# Interface mutations in a minibinder against elongation factor 1-beta

The target is elongation factor 1-beta from Candidatus Bathyarchaeota archaeon.

Target sequence: MGRVVAWKHQVGCFESTGWRRRVMKQIIYTLRIFPDENTTDLDGLLKRIEENLKSGRIIAHQVAEHFFGMKILLVNVEAPEVDGVSDRIEEEIRNTNGVSEMEILNVTRKVEVWKEGG

Starting binder sequence: SFENLSYKEQVKIIKQFAEKYVKDPETRERILRLISLLEKKGASIEEILRRALEVGARAQGEEKKIPYLWKLFMKNFREFAEEVLKELEENQ

Modelled complex:
């Protein structure tokens, strides 16, 4: 059997055999975030989002121009593939001061495989 | 000071806003025609702005987002209008 278990320290497994390859299943969300009318500093908004975001991490961002010159944030959020993670990410972002709305534009599956000595 | 302008001057600034920020020429032309039509009907400034946003949002497939875009749109418009008025004052 070539499959191996994830590396996470919290797994709590009592494996006696010793050797495992680790597979981490991650999802990358591409999000569009609309600031409220009182928020001019989008770099500051990004930092507040990062502080509130517990269920994933921002790995890329960009300020984009929407129609009528409105400025919005596009972000990529990396998160583990677990039930309800997208709902938690959305809630954490929507609860950030200065966020009016957000939406998920795309969801991409990312499988990281790493091994010792590789 | 935007609120102190005549209706005709206010509509002119709305047209200038659309001319600057609506990038797609076809959508821009539709919005400008709509503004002129609503002006002839005596529509309120708020109605003209809301209808312009609706056309722009529909052209982008964003009509469901209009309720939370409205405030950001109005902020951008207010900033634009203030800049126009500042330029007019400096050229007196």
């Amino acid at each position: 059997m070539g499959r191996v278990v994830a590396w996470k320290h919290q797994v709590g497994c009592f494996e006696s055999t010793g050797w495992r390859r680790r597979v981490m299943k991650q999802i990358i969300y591409t999000l569009r975030i609309f600031p409220d009318e009182n928020t001019t500093d989008l770099d500051g908004l990004l930092k507040r989002i990062e502080e509130n975001l517990k269920s994933g991490r921002i790995i890329a961002h960009q300020v984009a121009e929407h129609f009528f010159g409105m400025k919005i944030l596009l972000v990529n959020v990396e998160a583990p593939e677990v039930d309800g993670v997208s709902d938690r990410i959305e809630e954490e972002i929507r609860n950030t001061n200065g966020v009016s709305e957000m939406e998920i534009l795309n969801v991409t599956r990312k499988v990281e495989v790493w091994k010792e000595g590789g | 000071s935007f609120e102190n302008l005549s209706y005709k001057e206010q509509v002119k600034i709305i047209k200038q806003f659309a001319e600057k920020y609506v990038k797609d020429p076809e959508t821009r032309e539709r919005i400008l025609r709509l503004i002129s039509l609503l002006e002839k009907k005596g529509a309120s400034i708020e109605e003209i702005l809301r209808r312009a946003l609706e056309v722009g949002a529909r052209a982008q497939g964003e009509e469901k987002k209009i309720p939370y875009l409205w405030k950001l749109f109005m902020k951008n418009f207010r900033e634009f209008a203030e800049e126009v008025l500042k330029e007019l004052e400096e050229n007196q």

All structures and outcomes here are computed rather than measured, and real binding may differ.

## Around target R32 and F68

Round 1 changes E to H at position 62 in binder helix 4, where the glutamate forms a salt bridge with target R32 and touches H66 and F67. The mutation is predicted to be harmful, so the starting sequence remains the working design. Histidine hydrogen-bonds to target R32 and H66, but these bonds probably cannot replace the charge pair.

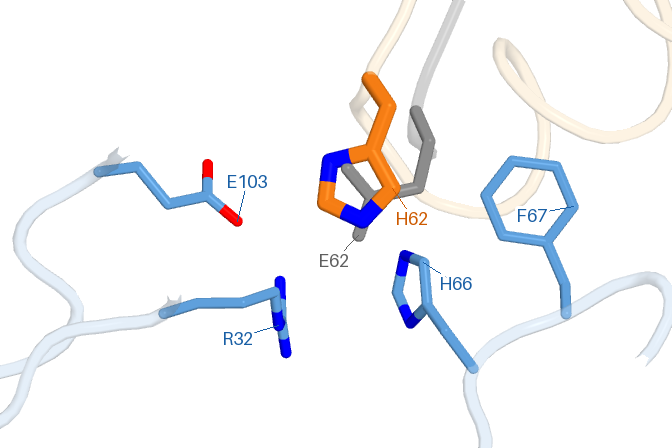
E to H at position 62, with the old side chain gray, the new one orange, and target R32, H66, F67 and E103 blue. Throughout, dashed lines are the polar contacts of just the one model drawn; the description keeps to bonds found in a majority of the models.

Round 2 changes A to V at position 52 in helix 3, where alanine hardly reaches target F68. This is predicted to be helpful, and V52 enters the working design. Valine rests against the ring, likely filling spare hydrophobic space. Binder L53 also gains contact with target F68, while binder I31 loses it.

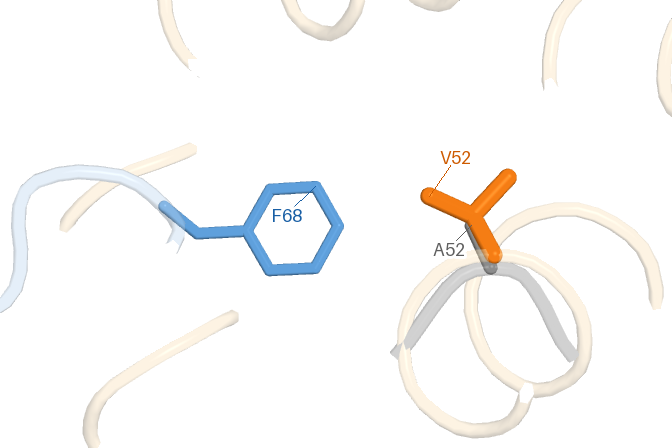
A to V at position 52, beside target F68.

In round 3, F to Q at position 17 replaces a helix 1 ring that lies against target F68. The predicted effect is harmful, and phenylalanine stays. Glutamine scarcely meets F68, and binder L53 loses that contact, suggesting that a flexible polar side chain lines this pocket poorly.

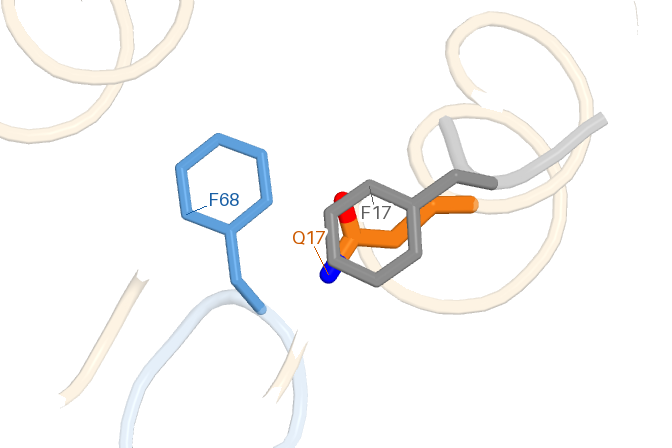
F to Q at position 17, beside target F68.

Round 4 replaces the same partner of target F68, with F to R at position 17. It too is predicted to be harmful and is dropped. Arginine makes little contact with F68, and several other contacts rearrange. Loss of the aromatic surface is again the likely cost.

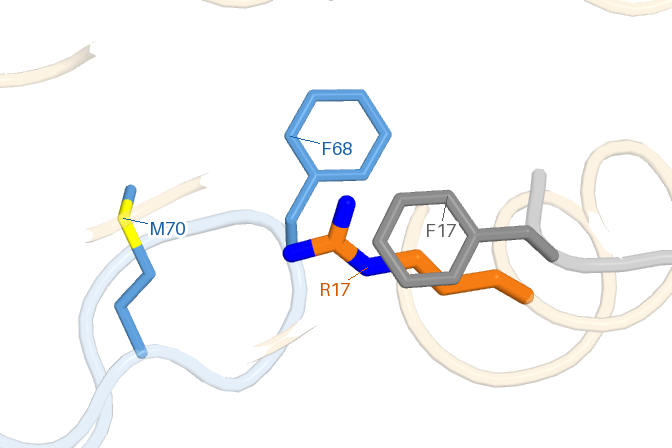
F to R at position 17, with target F68 and M70.

Round 5 tries I to Y at position 31 in helix 2, where isoleucine now only grazes target F68. Predicted to be very harmful, the mutation is discarded. The variant cannot be placed reliably on the target, so contacts offer no explanation, though the larger ring may crowd the binder's core.

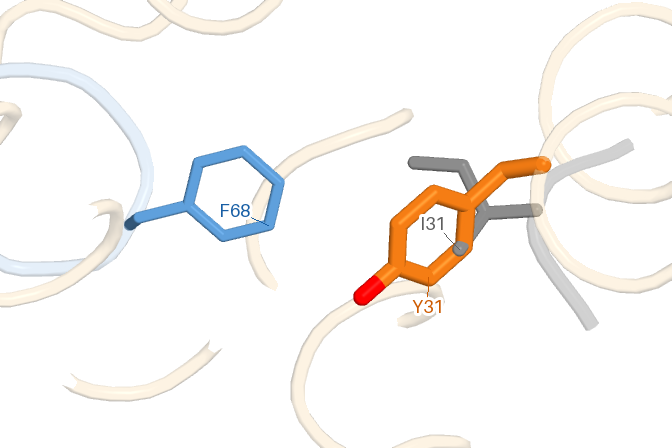
I to Y at position 31, overlaid on the earlier design's pose near target F68.

## Target F67 to M70 and the neighboring surface

Round 6 pairs L to A at position 53 with L to M at position 72. Binder L53 touches target F67 and F68, while L72, in helix 4, touches target P35 and M70. The pair is predicted to be harmful, and both leucines stay. A53 only brushes target F67, and M72 trades target P35 for E37. Reduced hydrophobic coverage is a plausible cause, but neither mutation is tested alone.

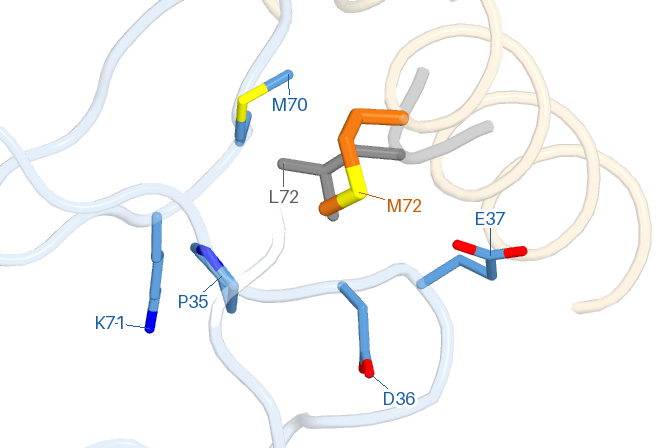
L to M at position 72, with target P35, E37 and M70.

Round 7 introduces Y to W at position 21 in helix 1, where tyrosine covers target F68 and G69. A strongly harmful effect is predicted, and tyrosine is retained. No dependable binding arrangement emerges, leaving the cause uncertain. The fused rings may be too bulky for this site.

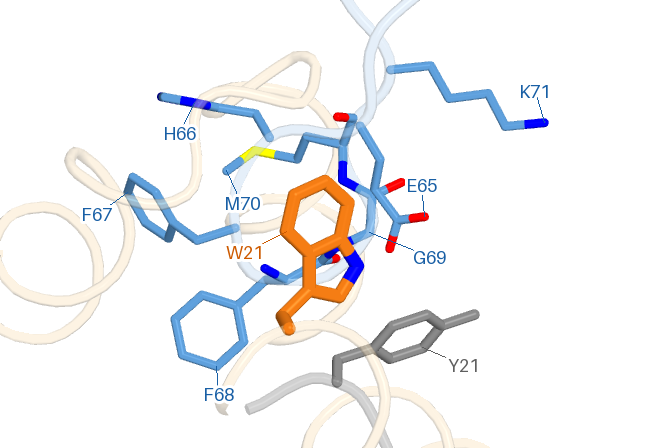
Y to W at position 21, overlaid on the earlier design's pose beside target E65 through K71.

Round 8 combines V to Y at position 52 with K to Y at position 65. The valine touches target F68, and the helix 4 lysine forms a salt bridge with target E103. Together they are predicted to be very harmful, and neither is kept. Binder Y52 meets target F67 instead of F68, while binder Y65 hydrogen-bonds to target E103. An overfilled pocket, the lost charge pair or both could be responsible.

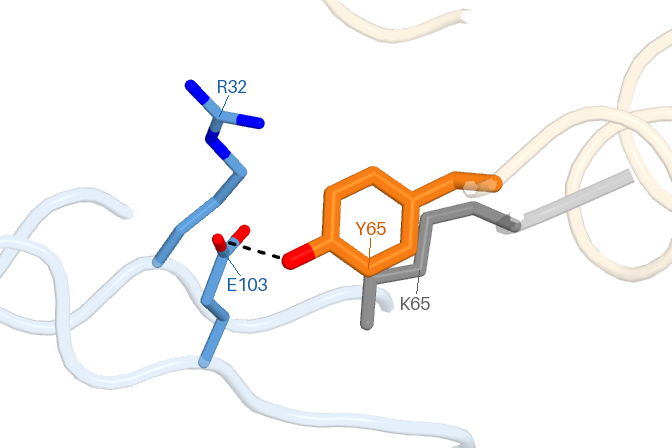
K to Y at position 65, with target R32 and E103.

Round 9 returns to the helix 1 phenylalanine against target F68, with F to Y at position 17. The change is predicted to be harmless but brings no clear gain, so F17 stays. Tyrosine preserves the ring contact and adds a hydrogen bond to the F68 backbone. Alongside the glutamine and arginine results, this suggests that the ring is what matters.

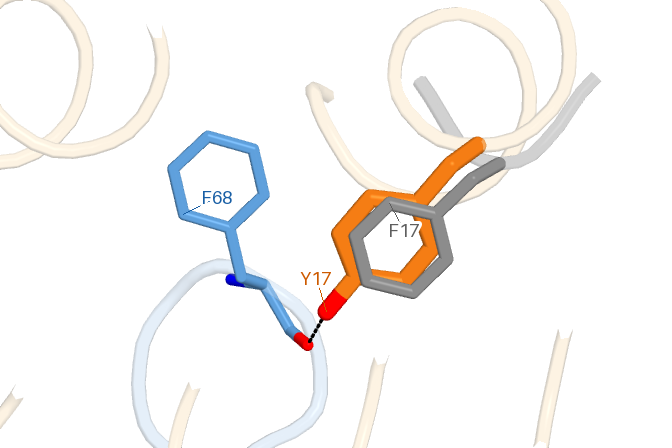
F to Y at position 17, beside target F68.

Round 10 makes Y to L at position 21, next to target F68 and G69, and L to F at position 72, next to target P35 and M70. The combination is predicted to be very harmful and is set aside. Binder L21 loses target G69, while binder F72 extends its reach to target F34, D36, E37 and S100. The larger ring may crowd the acidic loop, although its effect cannot be separated from that of L21.

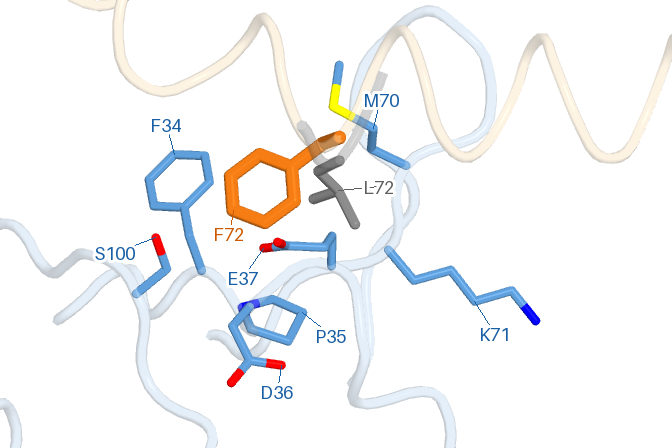
L to F at position 72, with target F34 through E37, M70 and S100.

Round 11 couples G to L at position 56 with K to H at position 65. The helix 3 glycine has minimal contact with target F67 and F68, and the lysine pairs with target E103. The predicted result is strongly harmful, leaving the working design unchanged. Leucine reaches both rings, but binder L53 loses target F68 and binder A57 loses target F67. Histidine touches target F34 and hydrogen-bonds to E103. Displaced neighbors or the missing salt bridge could explain the decline.

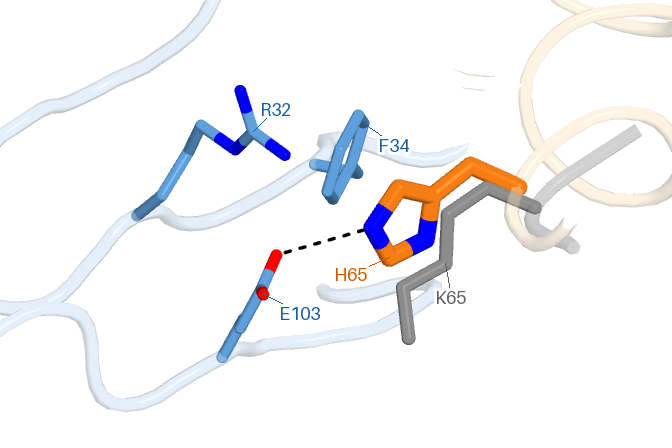
K to H at position 65, with target R32, F34 and E103.

## Binder helix 4 and the pocket rim

Round 12 changes Y to M at position 68 of the binder, where tyrosine lies against target E101. The mutation is predicted to be helpful and is carried forward. Methionine keeps that contact and also reaches target F34, probably because its flexible nonpolar chain can settle against the ring.

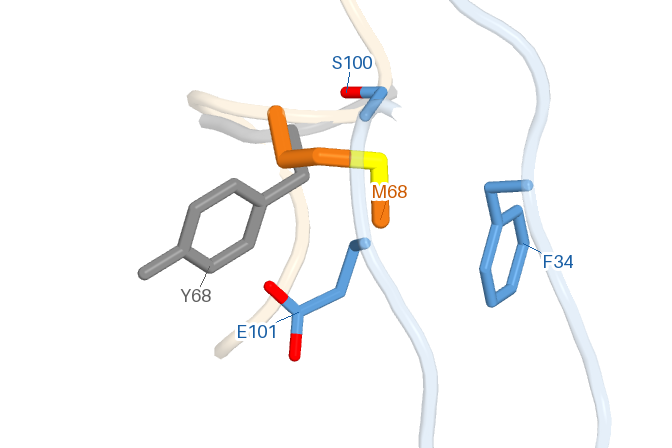
Y to M at binder position 68, with target F34, S100 and E101.

Round 13 joins I to V at position 66 with N to S at position 76. The isoleucine has no consistent target contact, while the asparagine hydrogen-bonds to the backbone of target F68 and touches G69. A helpful effect is predicted, and both enter the working design. Valine likewise lacks a steady partner, while serine keeps the backbone bond and now meets target M70. Binder E62 gains a hydrogen bond to target H66, and binder K75 to the backbone of target E37. The smaller side chains may let the helix seat better, but neither can be credited alone.

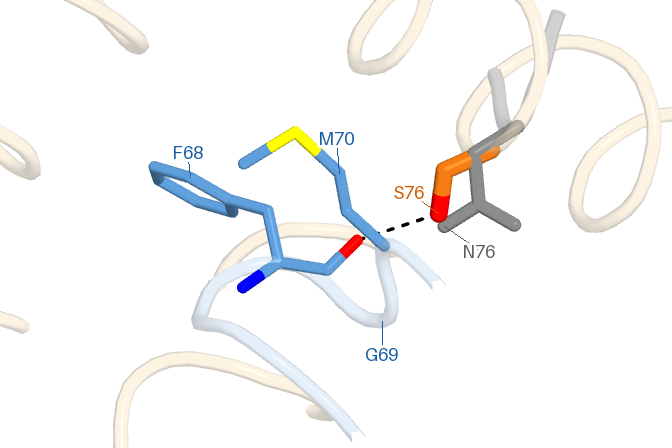
N to S at position 76, with target F68, G69 and M70.

In round 14, K to M at position 75 replaces a lysine that lies along target E37 and hydrogen-bonds to its backbone and to T40. This is predicted to be harmful, so lysine remains. Methionine still touches E37 but forms neither bond, which likely loosens the hold on this polar loop.

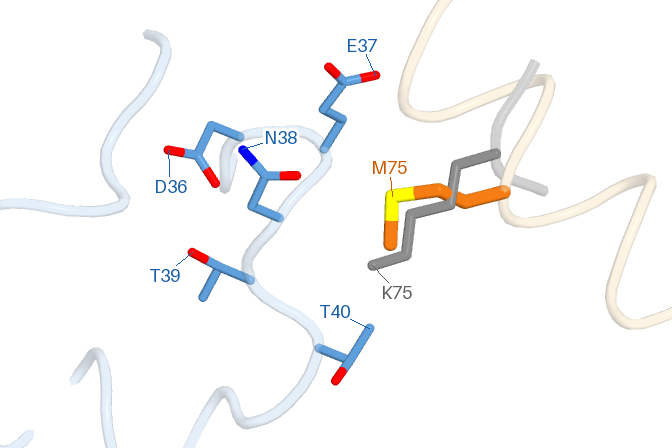
K to M at position 75, with target D36 through T40.

Round 15 tests Y to K at position 21, the tyrosine over target F68 and G69. The predicted effect is about neutral, and the mutation is not adopted. Lysine keeps the F68 contact, presumably through its aliphatic stem, so neither a ring nor the G69 contact appears essential here.

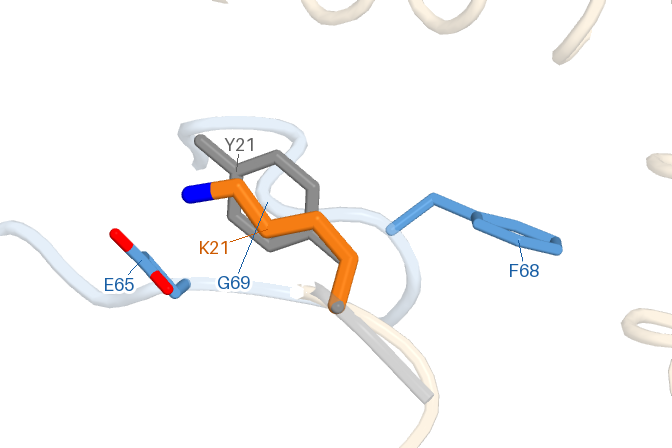
Y to K at position 21, with target E65, F68 and G69.

Round 16 makes M to I at binder position 68, where methionine spans target F34 and E101. Isoleucine is predicted to be harmful and is not kept. Like the earlier tyrosine, it touches E101 but misses F34, supporting the idea that reaching this ring is methionine's advantage.

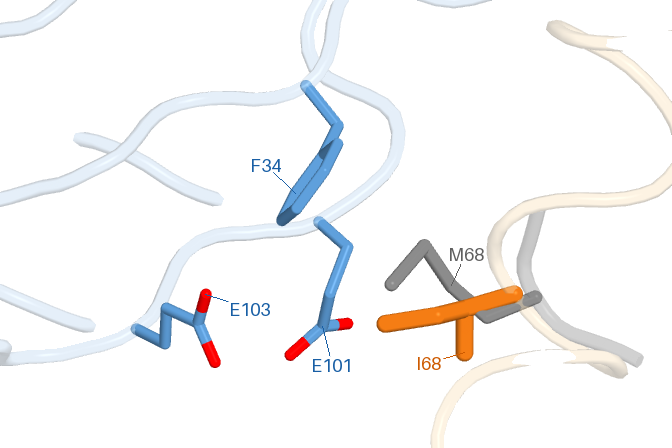
M to I at binder position 68, with target F34, E101 and E103.

Round 17 changes Y to H at position 21, again over target F68 and G69. This is predicted to be harmless without clear benefit, and tyrosine stays. Histidine touches F68 and hydrogen-bonds to the G69 backbone, apparently an even exchange.

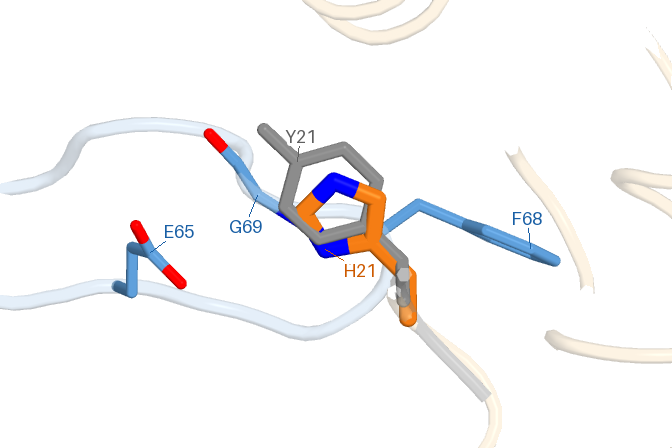
Y to H at position 21, with target E65, F68 and G69.

## The whole interface

The best design carries A to V at position 52, I to V at position 66, Y to M at position 68 and N to S at position 76. Together these are predicted to be very helpful relative to the start, and the interface is modelled with confidence.

Final binder sequence: SFENLSYKEQVKIIKQFAEKYVKDPETRERILRLISLLEKKGASIEEILRRVLEVGARAQGEEKKVPMLWKLFMKSFREFAEEVLKELEENQ

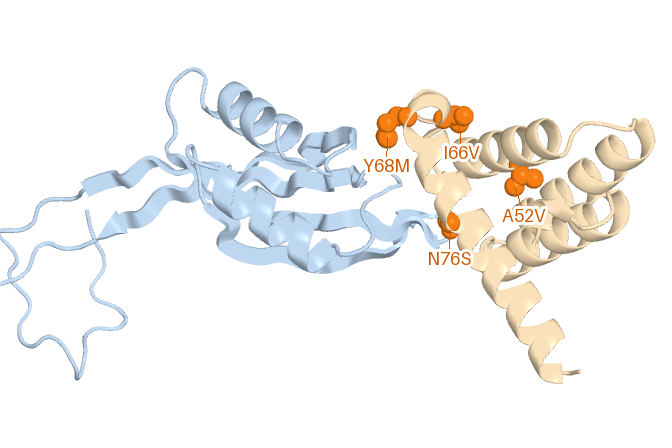
The final complex, with the target pale blue, the binder pale orange and side chains that differ from the start as orange spheres.

The predictions favor a fitted, largely hydrophobic pocket around target F67 and F68. On the binder, this means an aromatic ring at 17, valine at 52 and probably leucine at 53, alongside the unvaried V22, A57, Q60, L69 and F73. Position 21 accepts tyrosine, histidine or lysine, but not tryptophan.

Along helix 4, they favor methionine at 68 to reach target F34, glutamate at 62 to pair with target R32, and lysine at 75 to hydrogen-bond with target E37 and T40. Evidence from paired mutations only also supports lysine at 65 opposite target E103, leucine at 72 against target P35 and M70, and serine at 76, together with valine at 66, with the serine bonding to the target backbone.

The predictions disfavor flexible polar residues at 17, tyrosine at 31 and, less certainly, added bulk at 52, 56 or 72. Extra contacts appear to be a poor trade when they displace neighbors or cost a salt bridge.